# Reading a nanobody interface, one round at a time

The target was a bacterial DUF6876 domain-containing protein.

Target sequence: MSDLLPIASRNQYTDGVQYLAEHGEAYWLIDAIASWQTDPRVSQDAMLQQFQFWTLTVNDDHSARLVCERDEGNVALTQDIPFTDFPLKRVKLYFQNGVVLLPSEY

Starting nanobody sequence: QWQLVESGGGLVQAGGSLRLSCTASGFTFDGLLMGWYRQTAGNEREWVALIFRNGTYAYADSVKGRFTISRDNAKNTVYLQMNSLKPEDTAVYYCAAKDLRLDDRRHWGQGTPVTVSS

Modelled complex:
């Protein structure tokens, strides 16, 4: 069985993030956030271990930038994405306690 | 209209203690990320401590072990207990709040000055 859609036990992602990933073909975004968690810039940062602000911004030319902030305006890292067909111009996700969630789900 | 009101600043000798308070009104306090920042002349504000609705917290390395942040949700108030103060802790201390559910912009109090004399 391809278990592409586990209902998160709050260790991976919420129902709203699952909906986003399924209908936006955006599991890669969840995977990108997860892959950063072992990087020393994240794993050794005291603020990022308590809470992370993730923003994806998609440009008109279909390039994008993924940004992790410790708090508003305090950028910890960026990742350039050469191309995406992600359907929204901008999405914000939170990461806390091993779970990716929407702001409205906080 | 929302409001953040700081209190508890003042002049203290090195090694002393102060307790800062910040009371929030006009917010749904339950969803607030609360924190303390400080600023010296000619520099940008730097974070000092953050506290989330569930009581988890983070500190800047420079204050860890000396400062304690806490919150009282019933009083819509966040506290910063500052112990073992050093002259380099001299700054204007600002309370900050961000409504995480609304993804609102961070809001600032007016600031409370702290001076630590040697």
């Amino acid at each position: 069985m391809s278990d592409l859609l586990p209902i998160a036990s709050r260790n991976q992602y919420t129902d709203g993030v699952q909906y986003l990933a399924e209908h936006g073909e955006a599991y890669w975004l969840i995977d990108a956030i997860a892959s950063w968690q072992t990087d020393p810039r994240v794993s050794q940062d005291a603020m990022l271990q308590q809470f992370q602000f993730w923003t994806l911004t998609v440009n008109d030319d279909h390039s994008a930038r993924l940004v992790c902030e410790r708090d508003e305006g305090n950028v910890a890292l960026t990742q350039d994405i050469p191309f995406t067909d992600f359907p929204l111009k901008r999405v914000k996700l939170y990461f806390q306690n091993g779970v990716v969630l929407l702001p409205s789900e906080y | 209209q929302w409001q953040l009101v700081e209190s508890g600043g003042g002049l203290v000798q090195a090694g002393g203690s102060l307790r800062l308070s910040c009371t929030a009104s006009g917010f749904t306090f339950d969803g607030l990320l609360m924190g303390w920042y400080r600023q010296t002349a000619g520099n940008e504000r730097e974070w000092v401590a953050l506290i989330f609705r569930n009581g988890t917290y983070a500190y800047a390395d420079s204050v860890k072990g000396r400062f304690t942040i806490s919150r009282d949700n019933a009083k819509n108030t966040v506290y910063l207990q500052m112990n073992s103060l050093k002259p380099e802790d001299t700054a204007v201390y600002y309370c900050a709040a961000k409504d995480l559910r609304l993804d609102d912009r961070r809001h600032w109090g007016q600031g409370t000055p702290v001076t630590v004399s040697s």

All structures and outcomes here came from computed predictions of the interface, not from measurements.

## The interface around target Asp71, Glu72 and Lys92

The first round, R53V+R106Y, was predicted to be damaging. Binder Arg53 in CDR2 had rested against target Tyr106 and hydrogen-bonded to its backbone. Binder Arg106 in CDR3 had formed a salt bridge with target Asp71, besides packing and hydrogen bonding with target Glu72. Valine has no side-chain donor and tyrosine no positive charge, so either mutation could have been responsible. The variant could not be placed reliably on the target, and the starting design remained the parent sequence, the best so far and the basis for the next round.

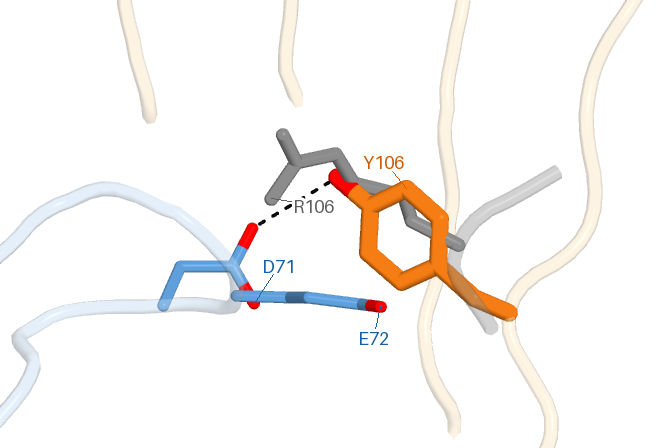
Binder mutation R106Y beside target Asp71 and Glu72, with the old side chain gray, the new one orange and target residues blue. Only one of the repeated predictions is pictured each time, with dashes for its possible hydrogen bonds; only those that persist from model to model count as bonds in the text.

In round two, L33Y+K98H was expected to hurt severely and was dropped. Binder Leu33 in CDR1 had only grazed target Phe53 and Asp71, while binder Lys98 in CDR3 had lain against target Phe53 and paired with the charge of target Glu72. Histidine is shorter than lysine and mostly neutral, and tyrosine may have crowded the site. With no dependable model of the complex, neither explanation could be checked.

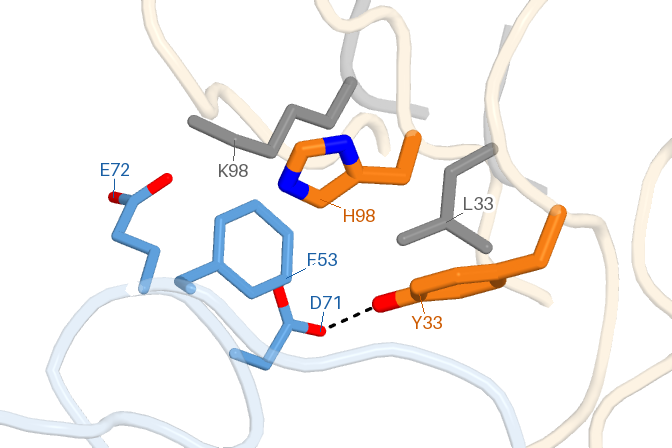
Binder mutations L33Y+K98H with target Phe53, Asp71 and Glu72.

Round three combined F52L+D103I, and the predicted effect was strongly negative. Binder Phe52 in CDR2 had packed against target Gln50 and Phe51. Binder Asp103 in CDR3 had touched target Pro103 and formed a salt bridge with target Lys92. The pair removed an aromatic face and a complementary charge together, so their costs could not be separated. No convincing pose emerged, and the parent sequence stood.

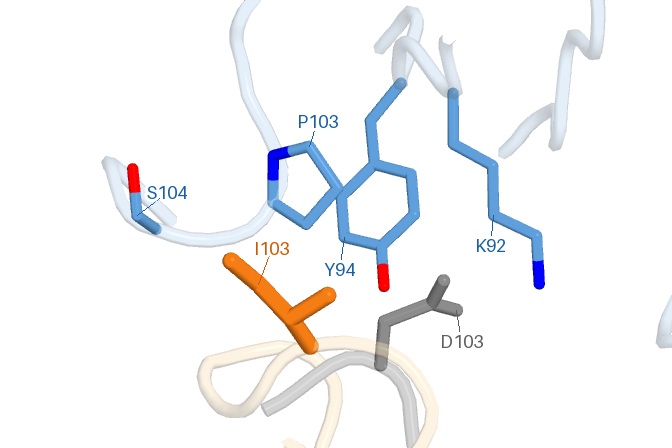
Binder mutation D103I among target Lys92, Tyr94, Pro103 and Ser104.

## Along the margins of the binding loops

T56N, in round four, was predicted to be advantageous. Binder Thr56 in CDR2 had made only glancing contact with target Gln50 and Gln96, whereas the new asparagine hydrogen-bonded to target Gln50 and Asn97. Its amide reaches farther than a threonine hydroxyl and offers both a donor and an acceptor, which probably suited this amide-rich patch. T56N entered the parent sequence.

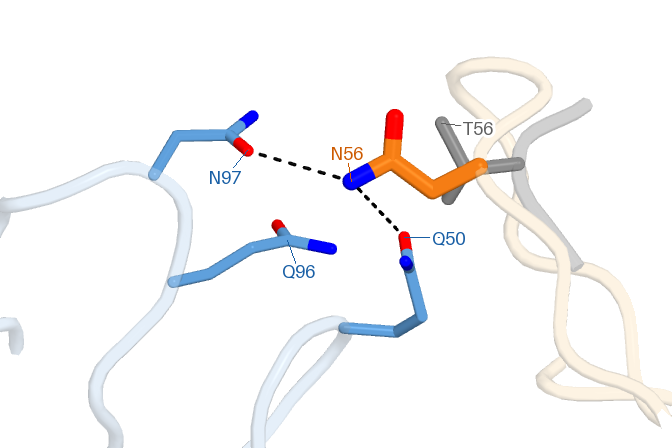
Binder mutation T56N with target Gln50, Gln96 and Asn97.

Round five's D104S was predicted to be tolerated, with no clear gain, and was not kept. Aspartate and serine alike merely brushed target Glu72 from this CDR3 position. Removing a negative charge near a glutamate can relieve repulsion, but these side chains were apparently too loosely associated for it to matter.

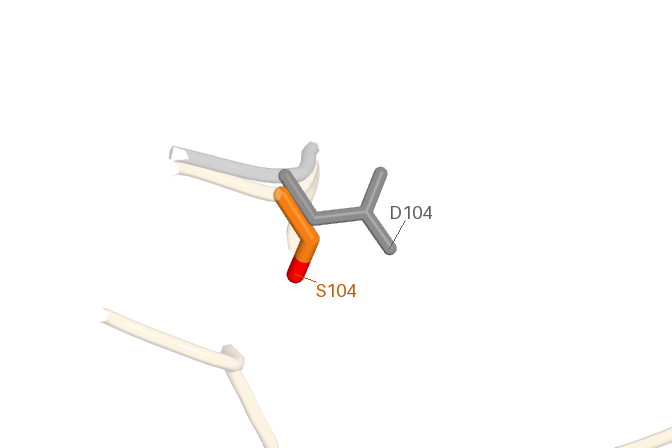
Binder mutation D104S, with no target residue close enough to be drawn.

In round six, L33M+R53K was predicted to boost binding greatly. Binder Met33 settled against target Phe53, which leucine had hardly reached, perhaps because an unbranched, flexible chain could follow the ring more closely. Binder Lys53 preserved arginine's packing against target Tyr106 and the hydrogen bond to its backbone. Elsewhere, binder Asn56 gained a hydrogen bond to the backbone of target Gln50. Neither mutation was tested alone, so the credit belonged to the pair, and both were carried forward.

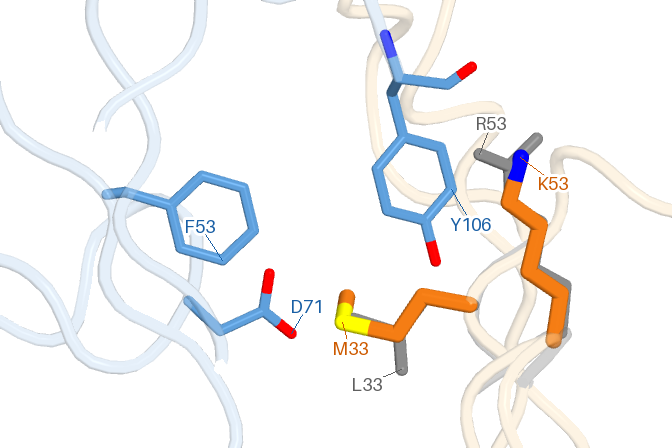
Binder mutations L33M+R53K with target Phe53, Asp71 and Tyr106.

## CDR2 and the surface around target Gln50

L50F, in round seven, was expected to make little difference. Binder Leu50 had packed against target Met47, and phenylalanine kept that contact while also reaching target Gln50. However, binder Met33 no longer packed against target Phe53, nor binder Asp103 against target Pro103. The larger ring seemed to trade contact elsewhere for contact nearby, and the parent sequence retained leucine.

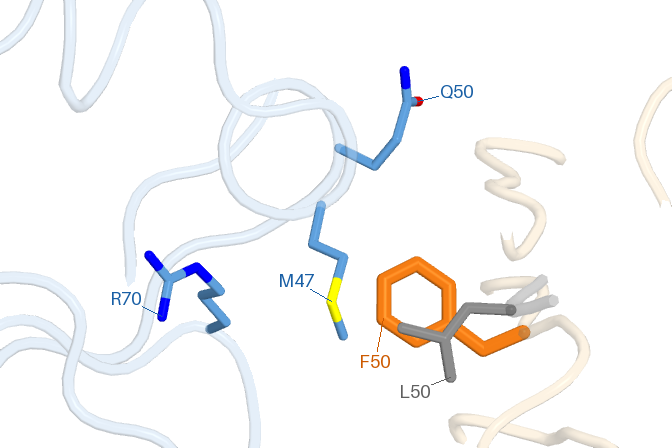
Binder mutation L50F with target Met47, Gln50 and Arg70.

Round eight, N54Y, gave a poorer predicted binder and was set aside. Binder Asn54 had lightly touched target Gln96 and Asn97, and tyrosine found no consistent partner. Nearby, binder Asn56 lost its packing against target Gln50 and its hydrogen bond to target Asn97. New packing between binder Ala58 and target Ala46, and a hydrogen bond from binder Arg106 to the backbone of target Glu72, apparently did not compensate.

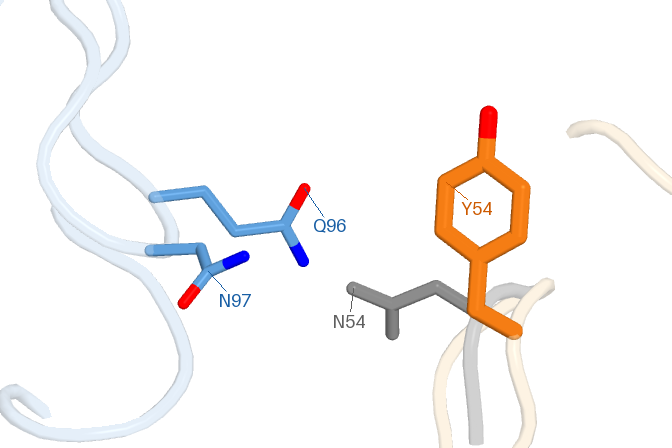
Binder mutation N54Y near target Gln96 and Asn97.

Round nine tried N54K, which was predicted to diminish binding. Lysine also made no lasting target contact. Binder Ala58 again met target Ala46, while binder Asn56 lost the same contacts as before, plus its hydrogen bond to the backbone of target Gln50. Since two larger but chemically different replacements disturbed the same neighbour, binder Asn54 may have helped to shape the loop. It stayed in the parent sequence.

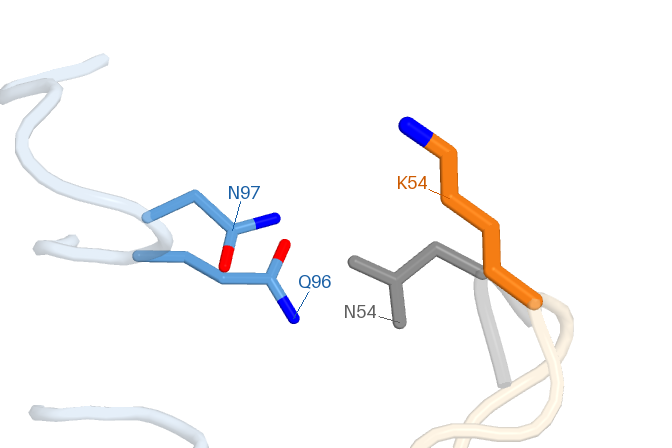
Binder mutation N54K near target Gln96 and Asn97.

For Y57W, in round ten, the predicted effect was negative, and tyrosine was retained. Both rings only skimmed target Gln50, so their own contacts did not explain the result. Adjacent binder Asn56, however, lost its packing against target Gln50 and its hydrogen bond to that residue's backbone. The bulkier tryptophan may have shifted this stretch of CDR2.

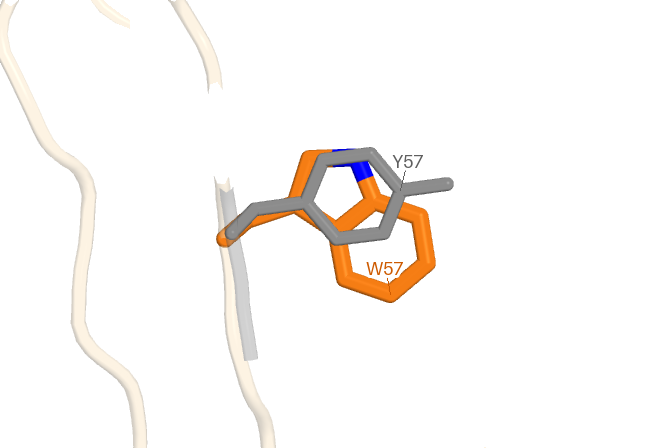
Binder mutation Y57W, with no target residue near enough to be shown.

## CDR3 and its aromatic and charged neighbours

In round eleven, G31F+K98R was expected to help, and both mutations joined the parent sequence. Binder Phe31 in CDR1, like the glycine before it, scarcely reached target Tyr106. Binder Arg98 still lay against target Phe53, but its salt bridge went to target Asp71 instead of Glu72, and its charge sat near the like charge of target Lys92. The new pairing may have outweighed that repulsion, although a contribution from binder Phe31 could not be excluded.

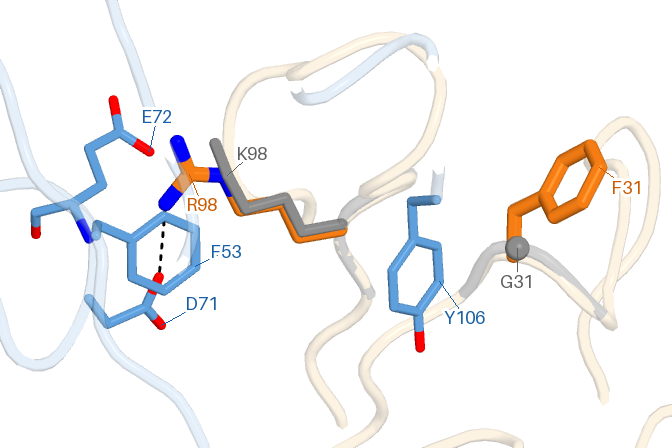
Binder mutations G31F+K98R with target Phe53, Asp71, Glu72 and Tyr106.

R98Y, in round twelve, was predicted to be tolerated, leaving the design about level. Tyrosine gave up the salt bridge to target Asp71 but packed against target Phe53 and Glu72, and it hydrogen-bonded to target Lys92 where arginine had presented a like charge. Binder Arg106 also gained a hydrogen bond to the backbone of target Glu72. These exchanges seemed to balance, suggesting that binder position 98 did not require a charge. The parent sequence kept arginine.

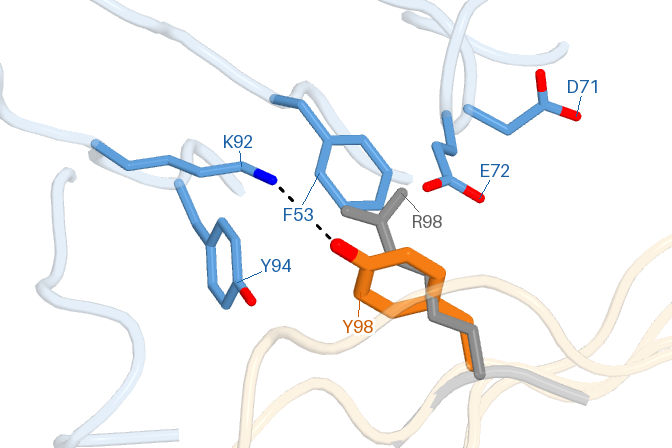
Binder mutation R98Y among target Phe53, Asp71, Glu72, Lys92 and Tyr94.

Round thirteen, K53D+L100Y, produced a far poorer predicted binder, which had no reliable pose and was discarded. Binder Leu100 had nestled among target Phe51, Phe53, Tyr94 and Tyr106, with its backbone hydrogen-bonded to target Tyr94. Tyrosine may have been too large and polar for that aromatic pocket. Binder Lys53 only grazed target Tyr106 in this parent sequence, but reversing its charge near the target's C-terminus could also have contributed.

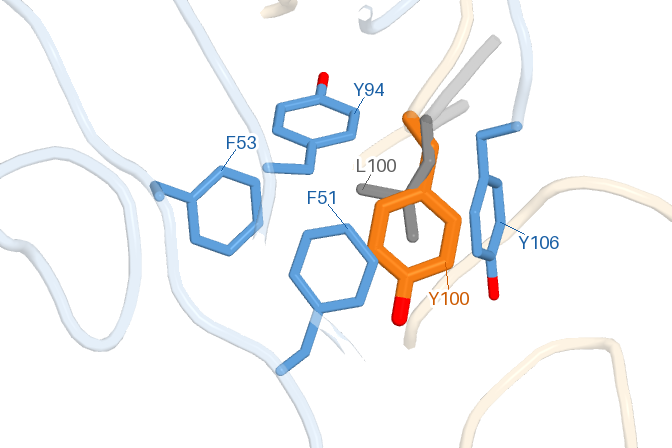
Binder mutation L100Y among target Phe51, Phe53, Tyr94 and Tyr106.

In round fourteen, the predicted effect of R105E was roughly neutral, and it was not adopted. Binder Arg105 had made marginal contact with target Glu72, and glutamate placed a like charge near that residue. The lack of a clear penalty suggested a peripheral position, where water might screen the repulsion.

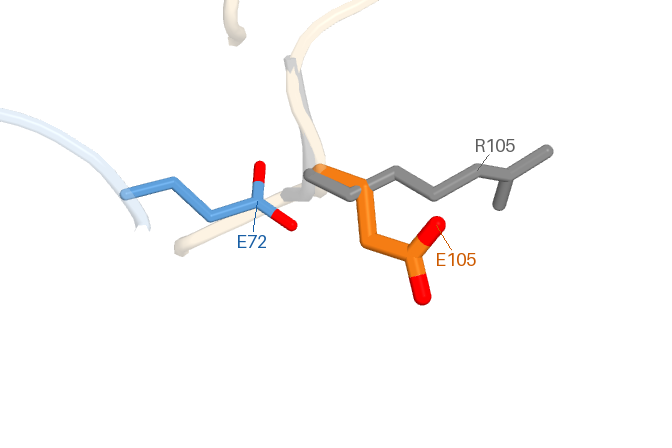
Binder mutation R105E beside target Glu72.

Round fifteen's R101V+R106V was predicted to be highly damaging. Binder Arg101 had leaned on target Ser104 and hydrogen-bonded to its backbone. Binder Arg106 had packed and formed a salt bridge with target Asp71, while its own backbone bonded to target Glu72. Short, nonpolar valines probably could not replace either side chain, although no trustworthy pose was available to show this. The individual costs remained unknown, and both arginines stayed.

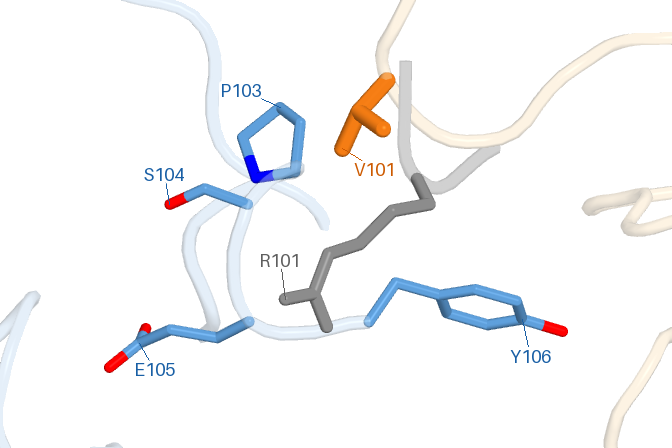
Binder mutation R101V, with the variant laid onto the earlier design's pose, beside target Pro103, Ser104, Glu105 and Tyr106.

## CDR2 against target Ala46 to Phe51

In round sixteen, F52M+A58V was predicted to diminish binding sharply and was not carried forward. Binder Met52 still met target Phe51 but lost phenylalanine's contact with target Gln50. Binder Val58 kept alanine's contact with target Ala46 and also reached target Gln50. Meanwhile, binder Leu50 lost its packing against target Met47, and binder Asn56 lost its hydrogen bonds to target Gln50. Removing the flat ring, adding a branched side chain, or both may have unsettled the fit around that glutamine.

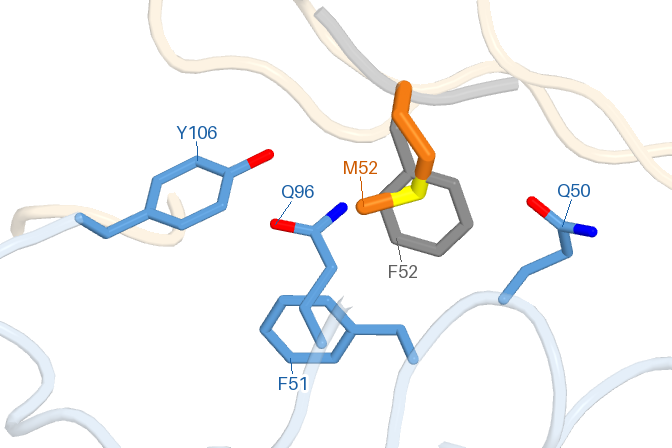
Binder mutation F52M with target Gln50, Phe51, Gln96 and Tyr106.

## The interface as a whole

The best design overall came from round eleven and carried G31F+L33M+R53K+T56N+K98R. It was a far better predicted binder than the start, and its interface was modelled with confidence.

Final nanobody sequence: QWQLVESGGGLVQAGGSLRLSCTASGFTFDFLMMGWYRQTAGNEREWVALIFKNGNYAYADSVKGRFTISRDNAKNTVYLQMNSLKPEDTAVYYCAARDLRLDDRRHWGQGTPVTVSS

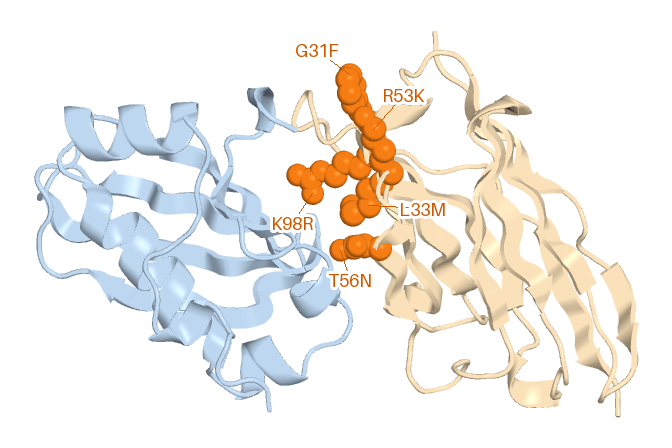
The whole final complex, with the target pale blue, the binder pale orange and side chains that differ from the start as orange spheres.

The predictions favored well-fitted hydrophobic side chains against the target's nonpolar surface: binder Leu100 in the aromatic pocket, binder Phe52 on target Gln50 and Phe51, binder Met33 on target Phe53, and binder Trp47 and Leu50 on target Met47. They also favored an amide at binder position 56, linking target Gln50 and Asn97, the only gain traced to a single mutation.

Around these, the preferred designs matched the target's polar groups. Binder Arg98, Arg106 and framework Tyr37 engaged target Asp71, binder Asp103 paired with target Lys92, and binder Arg101 reached the backbone of target Ser104. At binder position 98, arginine and tyrosine served about equally, each covering target Phe53 while offering a polar tip.

The substitutions tried at binder positions 50, 104 and 105 changed little. The predictions argued against enlarging binder Asn54 or Tyr57, which appeared to support binder Asn56. They also favored keeping binder Phe52, Leu100, Arg101, Asp103 and Arg106, although each was replaced only alongside another mutation.